Engineer: An aspartate near the target's N-terminus sits where both antibody chains meet. The target is a Pseudomonadaceae protein annotated as a nitrite transporter, and the binder is an Fv.

Target: MNIDKYTLGAYVEGGRLWPHVDCYGLVLEVRRDLGLPDWPEWAEMRKADGGFARACEEMIQTSVTRCAAEHGAVAAAYRGRVQDHVAIVLEVAGALEVLEINPKRNVSLTPLRRFERRFSRVEYYR

Starting Fv: VH: EVQLVQSGAEVKKPGASVKVSCKASGYNIKNHIMHWVRQAPGQGLEWIGYIYPGEGITTYRRKFQGRVTMTADTSTSTVYMELSSLRSEDTAVYYCARRISLLRDNGRSYWGQGTLVTVSS VL: DVQVTQSPSSLSASVGDRVTITCRSSQSEDEDSIFNRLSWYLHKPGKAPQLLIYEVSKRASGVPDRFSGSGSGTDFTLTISSLQPEDFATYYCQQDYAGKWTFGQGTKVEIK

Predicted complex (target, then binder):
Amino acid sequence: MNIDKYTLGAYVEGGRLWPHVDCYGLVLEVRRDLGLPDWPEWAEMRKADGGFARACEEMIQTSVTRCAAEHGAVAAAYRGRVQDHVAIVLEVAGALEVLEINPKRNVSLTPLRRFERRFSRVEYYR
Amino acid sequence: EVQLVQSGAEVKKPGASVKVSCKASGYNIKNHIMHWVRQAPGQGLEWIGYIYPGEGITTYRRKFQGRVTMTADTSTSTVYMELSSLRSEDTAVYYCARRISLLRDNGRSYWGQGTLVTVSS
Amino acid sequence: DVQVTQSPSSLSASVGDRVTITCRSSQSEDEDSIFNRLSWYLHKPGKAPQLLIYEVSKRASGVPDRFSGSGSGTDFTLTISSLQPEDFATYYCQQDYAGKWTFGQGTKVEIK
């Protein structure tokens, strides 16, 4: 896994075209690189109008399988009742890390437990 | 072993173009980002842009946008930087430099030897 | 656009002195927001830049222990604990943000 590729990412709200992506756009690019099945692009979904949260909830209920935190799992992160963020779990040098992109921090790779402490609830899906 | 060997010095007239090559050995250029940096006489280091050959991505510093083109030939393991509409202030030593990999380089940095480009009338 | 401001622009020091060079990024941030890839280079006329420090504080391969890097947020420091005659050079900090490189203006270290 070439982590250096992902550090070229630049946050763009609603972005789906590498390297200009939002949190979900990054997940899609990593899934493609891992050879995992394609997920919907949701090109018109935005966090600010609640569209992203609604699309995520619909997908959770219909299309994906809940799993443990594992390599390739998507982390769905919540702040209170709102699905706020997605990221992807990668095994790096024998440890589970979470790869994510945010407007301010841009791309980061953090230990799983440190990522989980930032949110009220994190669930994992494949 | 990783080496970056650049093309030789060039003398150009204003308005011309120059194409500097950087031949890489010891690794696959598709897997790494290559930067170009220059230093004009009496000046500091100035980033020009990068190319990521494996992804087909290029990014240029704004001041060079429209005058610089970076390309790669994976069959010859060579990266190129072409600068057009040359001015006297483009006189500089031009370097290629491989971006430091977070997991693979173990604190090693690879730079070409530099190519002097002189622009004079 | 990220701006990187380096201080001082030049300094004079004697062999054995402790030298400190600072680097400040124009990107303001909370203490947990960004780990930018910040490096320090040594540059002598006629030679390619030589990496001293990468990832803020990691010493590059073959670089003597007298060189150290530190910092967080927007403020970063290169320290040479005991200046040697071969350390007479110009020093640059360099930030890599989303693959875009920004160099500081440089610090010329001259031996008294």
């Amino acid at each position: 896994m070439n982590i250096d590729k992902y550090t070229l990412g630049a946050y763009v709200e609603g972005g789906r075209l590498w390297p200009h992506v939002d949190c979900y756009g990054l997940v899609l690019e990593v899934r493609r690189d891992l050879g995992l099945p394609d997920w919907p692009e949701w090109a018109e979904m935005r966090k600010a109008d609640g569209g992203f949260a609604r699309a995520c909830e619909e997908m959770i209920q219909t299309s994906v399988t809940r799993c443990a935190a594992e390599h390739g799992a998507v982390a769905a992160a919540y702040r209170g009742r709102v699905q706020d963020h997605v990221a992807i779990v990668l095994e790096v040098a024998g440890a589970l890390e979470v790869l994510e992109i945010n407007p301010k921090r841009n791309v980061s790779l953090t230990p799983l437990r440190r990522f989980e402490r930032r949110f009220s609830r994190v669930e994992y899906y494949r | 072993e990783v080496q970056l060997v650049q093309s030789g010095a060039e003398v150009k007239k204003p308005g011309a173009s120059v194409k500097v090559s950087c031949k890489a050995s010891g690794y696959n250029i598709k897997n790494h980002i290559m930067h170009w940096v220059r230093q004009a006489p009496g000046q500091g280091l100035e980033w020009i842009g990068y190319i990521y050959p494996g992804e087909g991505i290029t990014t240029y510093r704004r001041k060079f946008q429209g005058r610089v083109t970076m390309t790669a030939d994976t069959s010859t393991s060579t990266v190129y930087m072409e600068l057009s509409s040359l001015r006297s202030e483009d006189t500089a030593v031009y370097y290629c430099a491989r971006r430091i990999s977070l997991l693979r380089d173990n604190g090693r940095s690879y730079w070409g030897q530099g190519t002097l480009v002189t622009v004079s009338s | 656009d990220v701006q990187v401001t380096q201080s001082p622009s030049s300094l004079s020091a004697s062999v054995g002195d402790r030298v400190t060079i600072t680097c400040r990024s124009s990107q303001s941030e909370d203490e947990d927001s960004i780990f930018n890839r910040l490096s320090w280079y040594l540059h002598k006329p006629g030679k390619a830049p030589q990496l001293l420090i990468y990832e803020v504080s990691k010493r590059a391969s073959g670089v003597p222990d007298r060189f150290s890097g530190s910092g967080s947020g927007t403020d970063f420091t290169l320290t040479i604990s005991s200046l040697q005659p071969e350390d007479f050079a110009t020093y640059y900090c360099q930030q890599d943000y989303a693959g875009k490189w920004t160099f500081g203006q440089g610090t010329k270290v001259e031996i008294k």

Analyst: Every structure and binding outcome here is a prediction, with no measured affinity behind it. Numbering is sequential along each chain; antibody residues are marked heavy or light, and the rest are the target's. That aspartate, D4, initially hydrogen-bonds to heavy S101 and the heavy L102 backbone, and forms a salt bridge with light R37. Heavy I33, Y50 and Y52 surround the target's L8.

Engineer: What does heavy L102M+L103M do?

Analyst: It ranks level with the parent, meaning the best design so far. Heavy M102 keeps the backbone bond to D4 and adds I3, while heavy M103 reaches V92 as well as I3. Heavy Y52 loses its hydrogen bond to N2. The leucines stay.

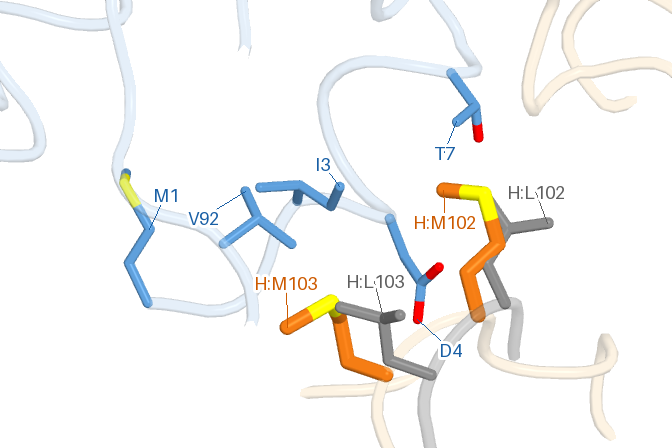
Heavy L102M+L103M near I3, D4 and V92, with old side chains gray, new ones orange and target residues blue. Each close-up shows one of several predicted models, with close polar atoms joined by dashes; some don't hold up in repeat predictions, and the text doesn't count them.

Engineer: And heavy Y50K + light A98D?

Analyst: Predicted binding is far weaker. In the parent, heavy Y50 lies against L8, and light A98 grazes T7, L8, G9 and N106. The mutant has no reliable pose. Burying charge near L8 may be costly, but neither mutation can be singled out.

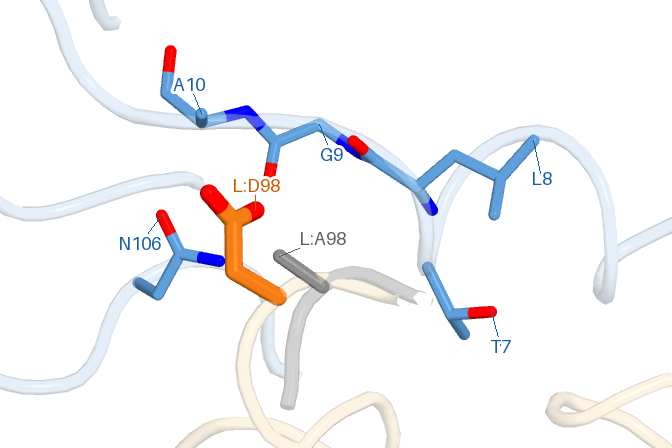
Light A98D overlaid on the parent's pose, near T7, L8, G9 and N106.

Engineer: What about heavy N31D+I57L?

Analyst: It outperforms in silico and becomes the parent. Heavy 31 goes from brushing N2 to hydrogen-bonding it through the backbone. Heavy 57 still skims W18 and P19, and now L8 too. Either mutation could be responsible.

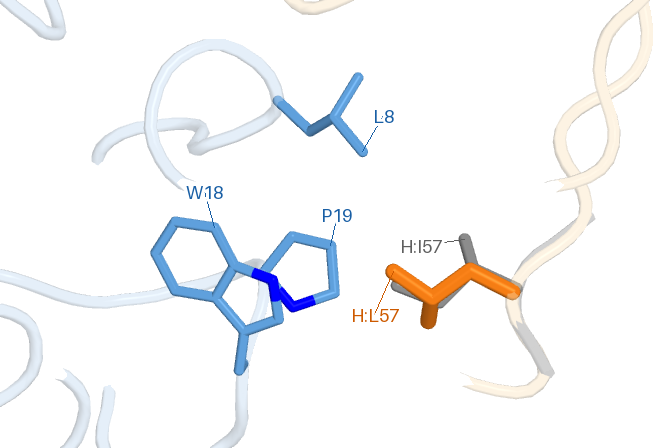
Heavy I57L beside L8, W18 and P19.

Engineer: Heavy S101A + light D32Q?

Analyst: The predicted effect is neutral, so the parent stands. Heavy A101 lacks the hydroxyl that bonds D4, though heavy L102 now rests against that aspartate. At light 32, a hydrogen bond replaces the salt bridge to R114. These exchanges may balance.

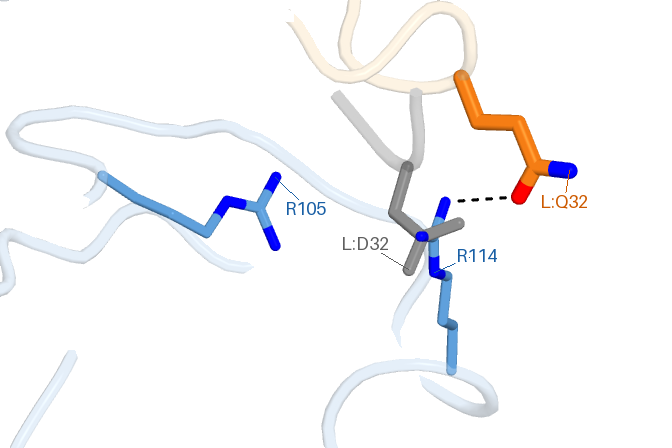
Light D32Q with R105 and R114.

Engineer: How does heavy D31N+L57N fare?

Analyst: It ranks worse. Heavy N31 keeps the backbone bond to N2, so that bond needs no aspartate. Heavy N57 stays near W18 and P19 but loses L8. That suggests a cost at heavy 57, although the pair doesn't isolate it.

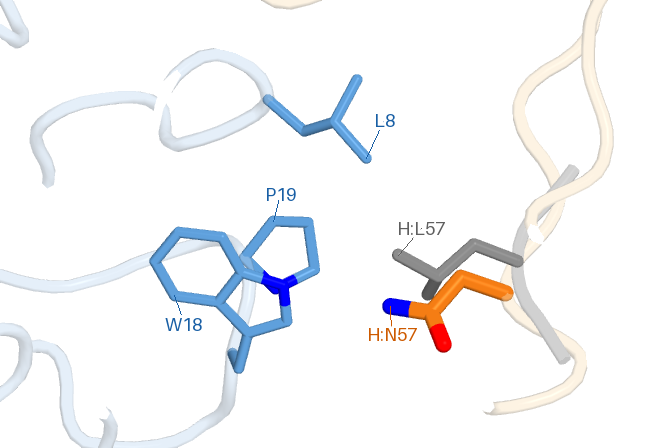
Heavy L57N near L8, W18 and P19.

Engineer: And heavy L57Q?

Analyst: Predicted binding is essentially unchanged, and leucine stays. Glutamine trades glancing contacts with L8, W18 and P19 for firmer packing against L8. Its length may let it offer nonpolar surface despite its polar tip.

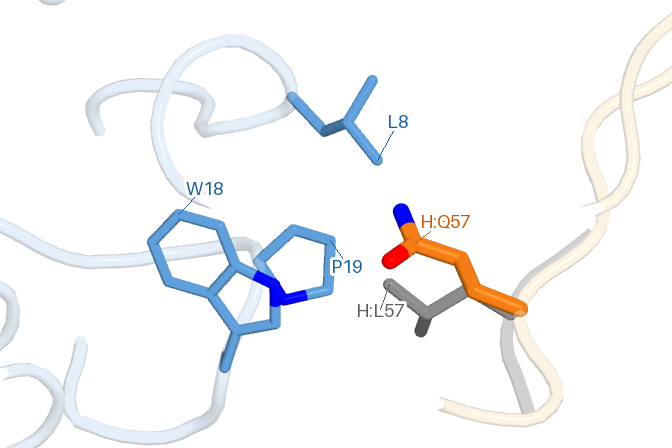
Heavy L57Q with L8, W18 and P19.

Engineer: Heavy H32Y?

Analyst: It ties the parent in silico and isn't kept. Neither ring makes lasting contact with the target.

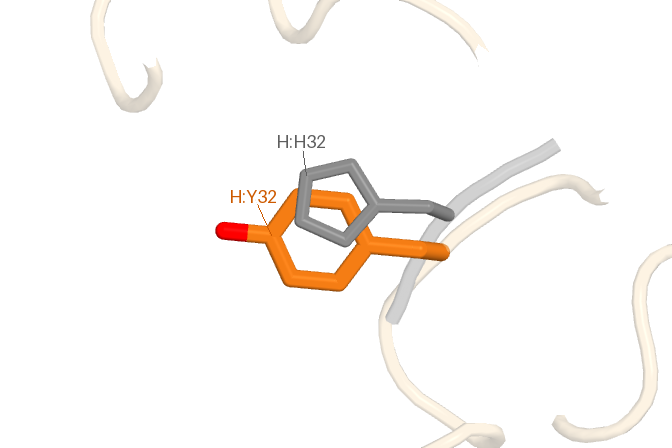
Heavy H32Y, with no target residue close enough to draw.

Engineer: What happens with heavy I33L+Y52V?

Analyst: The pair is predicted to destabilize the complex. Heavy L33 still meets L8. However, heavy Y52 covers K5 and L8 and hydrogen-bonds to N2, whereas valine scarcely reaches L8. Heavy E55 also stops packing against K5. Losing the ring is the likelier cause, though the mutations come together.

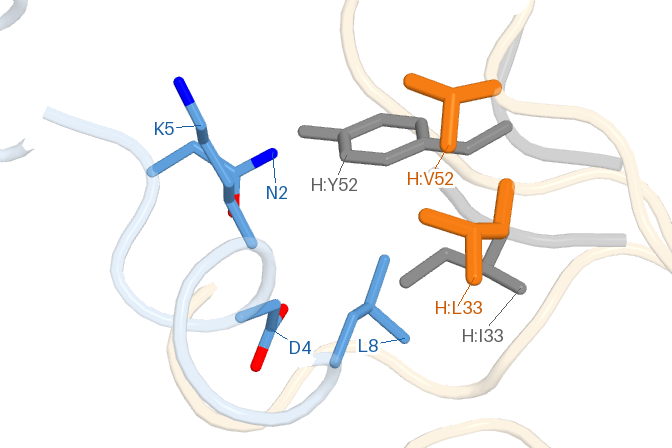
Heavy I33L+Y52V among N2, D4, K5 and L8.

Engineer: Light G99R?

Analyst: The predicted effect is strongly negative. The glycine sits just within reach of T7 and L8, and with arginine no dependable pose emerges. There is probably no room for a long, charged side chain.

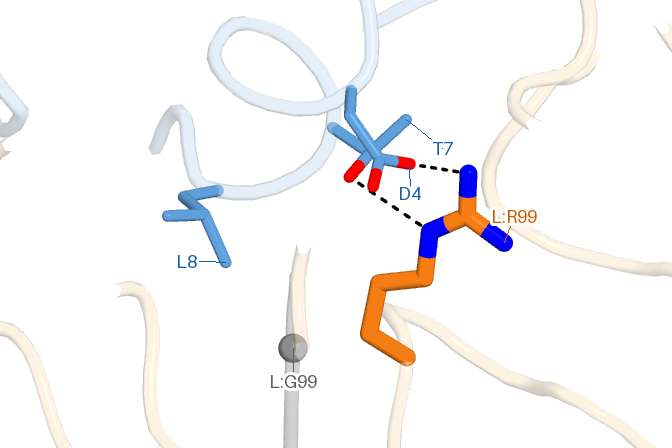
Light G99R near D4, T7 and L8.

Engineer: What about heavy L57D?

Analyst: It underperforms in silico. Leucine's faint contacts with L8, W18 and P19 disappear. A short, charged side chain seems ill-suited to this nonpolar patch, which fits the asparagine result and the tolerance for longer glutamine.

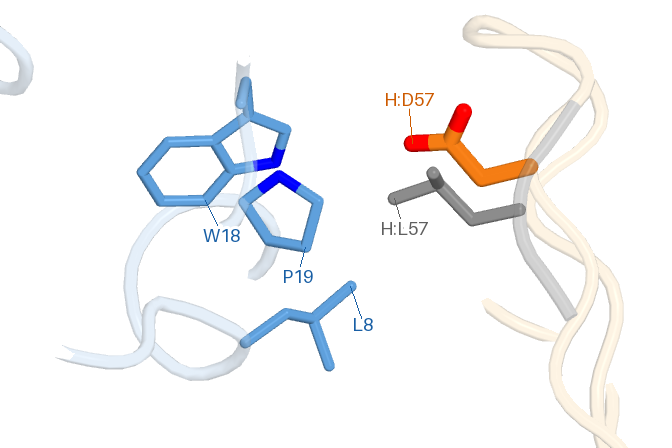
Heavy L57D beside L8, W18 and P19.

Engineer: And light R37D?

Analyst: Predicted binding is stronger, making this the new parent. By now light R37 only brushes T7, without its initial bridge to D4, and the aspartate makes no steady contact. The gains lie elsewhere: light E31 forms a salt bridge with R114, and light D32 bonds backbone to backbone with L109. Heavy R99 trades its bond to the D4 backbone for packing against T7. Reversing the charge may help light CDR1 settle against this basic surface.

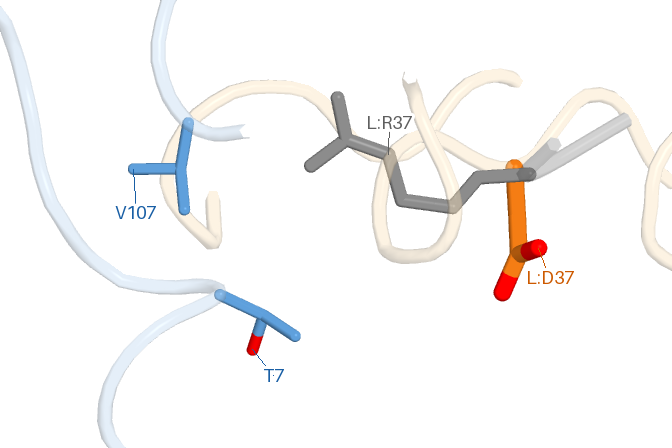
Light R37D with T7 and V107.

Engineer: How does heavy S101T compare?

Analyst: It ranks far worse. Serine hydrogen-bonds to D4, but threonine loses hold of the target despite keeping a hydroxyl. The heavy R104 salt bridge to D4 also goes, as does light F35's contact with I3. Since alanine is tolerated in the earlier pair, crowding by the branched side chain is a likelier explanation than the lost hydrogen bond alone.

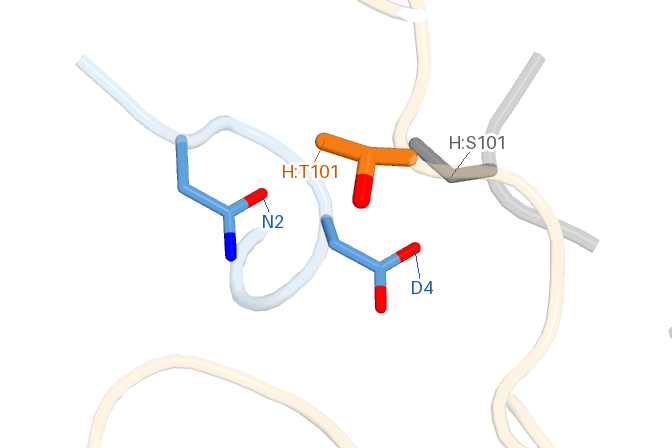
Heavy S101T beside N2 and D4.

Engineer: Light F35S?

Analyst: It is predicted to stabilize the complex and becomes the parent. Phenylalanine lies against I3, T7, V107 and L109. Serine keeps T7 and V107 and adds hydrogen bonds to N106 and the V107 backbone. Light S33 also bonds to that backbone, light I34 meets S108, and light D30 meets R105. The smaller residue apparently lets the loop lie along the target's strand.

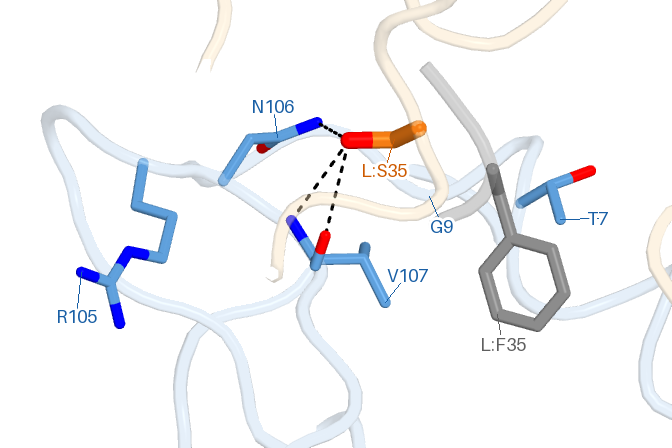
Light F35S near T7, N106 and V107, with the earlier binder overlaid on the mutant's pose.

Engineer: What does heavy Y52W + light D32Y do?

Analyst: It ranks about the same, so the parent stays. The tryptophan keeps K5 and L8 and adds N2 and D4. Light Y32 keeps the backbone bond to L109 but exchanges salt bridges with R105 and R114 for packing against P111 and R114 and a hydrogen bond to R114. Added surface may offset lost charge pairing.

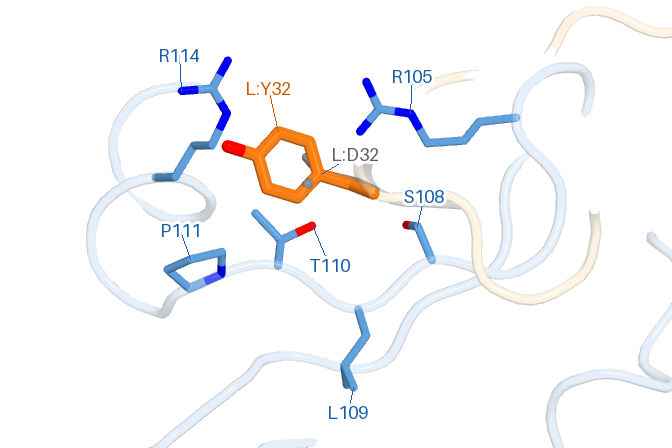
Light D32Y among R105, L109, P111 and R114.

Engineer: Heavy N28T?

Analyst: The predicted effect is negligible, and it isn't adopted. Neither residue engages the target, although heavy R99 gains packing against T7, heavy I33 loses D4, and light I34 loses S108 and L109. Nothing at the mutated position explains those shifts.

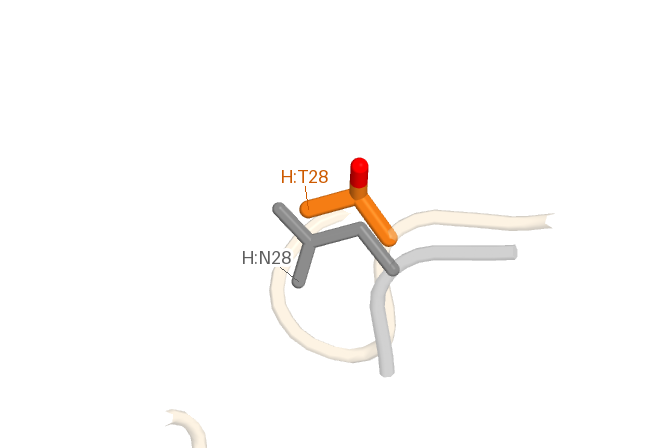
Heavy N28T, with no target residue within drawing range.

Engineer: And heavy H32Y+I33V?

Analyst: Predicted binding holds level, leaving the parent in place. Heavy 32 again stays off the target, and the shorter heavy V33 keeps L8 but loses D4. Hydrogen bonds to N2 from heavy D31 and heavy R104 also vanish, suggesting they are dispensable.

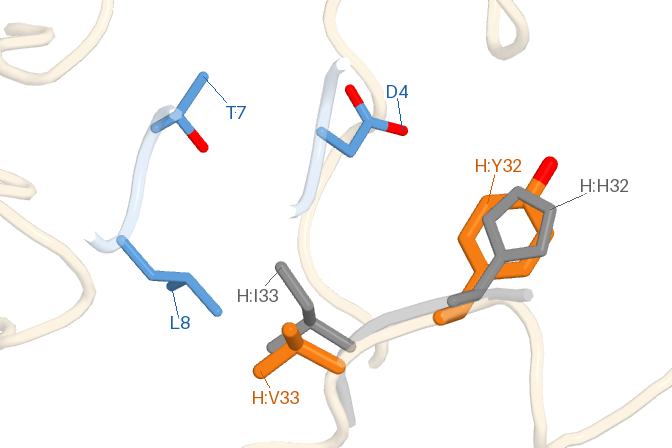
Heavy H32Y+I33V with D4, T7 and L8.

Engineer: Which design comes out best?

Analyst: The one carrying heavy N31D+I57L and light R37D+F35S, which ranks far better than the start and has a confidently predicted interface.

Final Fv: VH: EVQLVQSGAEVKKPGASVKVSCKASGYNIKDHIMHWVRQAPGQGLEWIGYIYPGEGLTTYRRKFQGRVTMTADTSTSTVYMELSSLRSEDTAVYYCARRISLLRDNGRSYWGQGTLVTVSS VL: DVQVTQSPSSLSASVGDRVTITCRSSQSEDEDSISNDLSWYLHKPGKAPQLLIYEVSKRASGVPDRFSGSGSGTDFTLTISSLQPEDFATYYCQQDYAGKWTFGQGTKVEIK

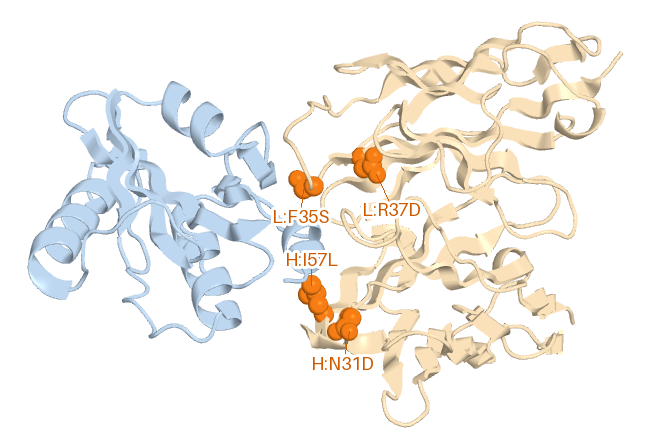
The whole final complex, with the target pale blue, the binder pale orange and side chains that differ from the start as orange spheres.

Engineer: So what does this target want from a binder?

Analyst: Around its N-terminal helix, the predictions favor nonpolar cover for L8 from heavy I33, heavy Y50 and an aromatic at heavy 52, with heavy E55 pairing with K5. They favor a small residue at heavy 101 beside D4, hydrophobic residues at heavy 102 and 103 against I3, and heavy R99 bonding to T7. Leucine or glutamine suits heavy 57.

Along the V107 to L109 strand, they favor backbone pairing with light CDR1, serine over phenylalanine at light 35, and aspartate over arginine at light 37. Acidic residues at light 30 to 32 meet R105 and R114, though light 32 tolerates neutral replacements in paired mutants.

They disfavor threonine at heavy 101, arginine at light 99 and aspartate at heavy 57. Less certainly, because the evidence comes from pairs, they also disfavor shrinking heavy 52 or placing charges at heavy 50 and light 98.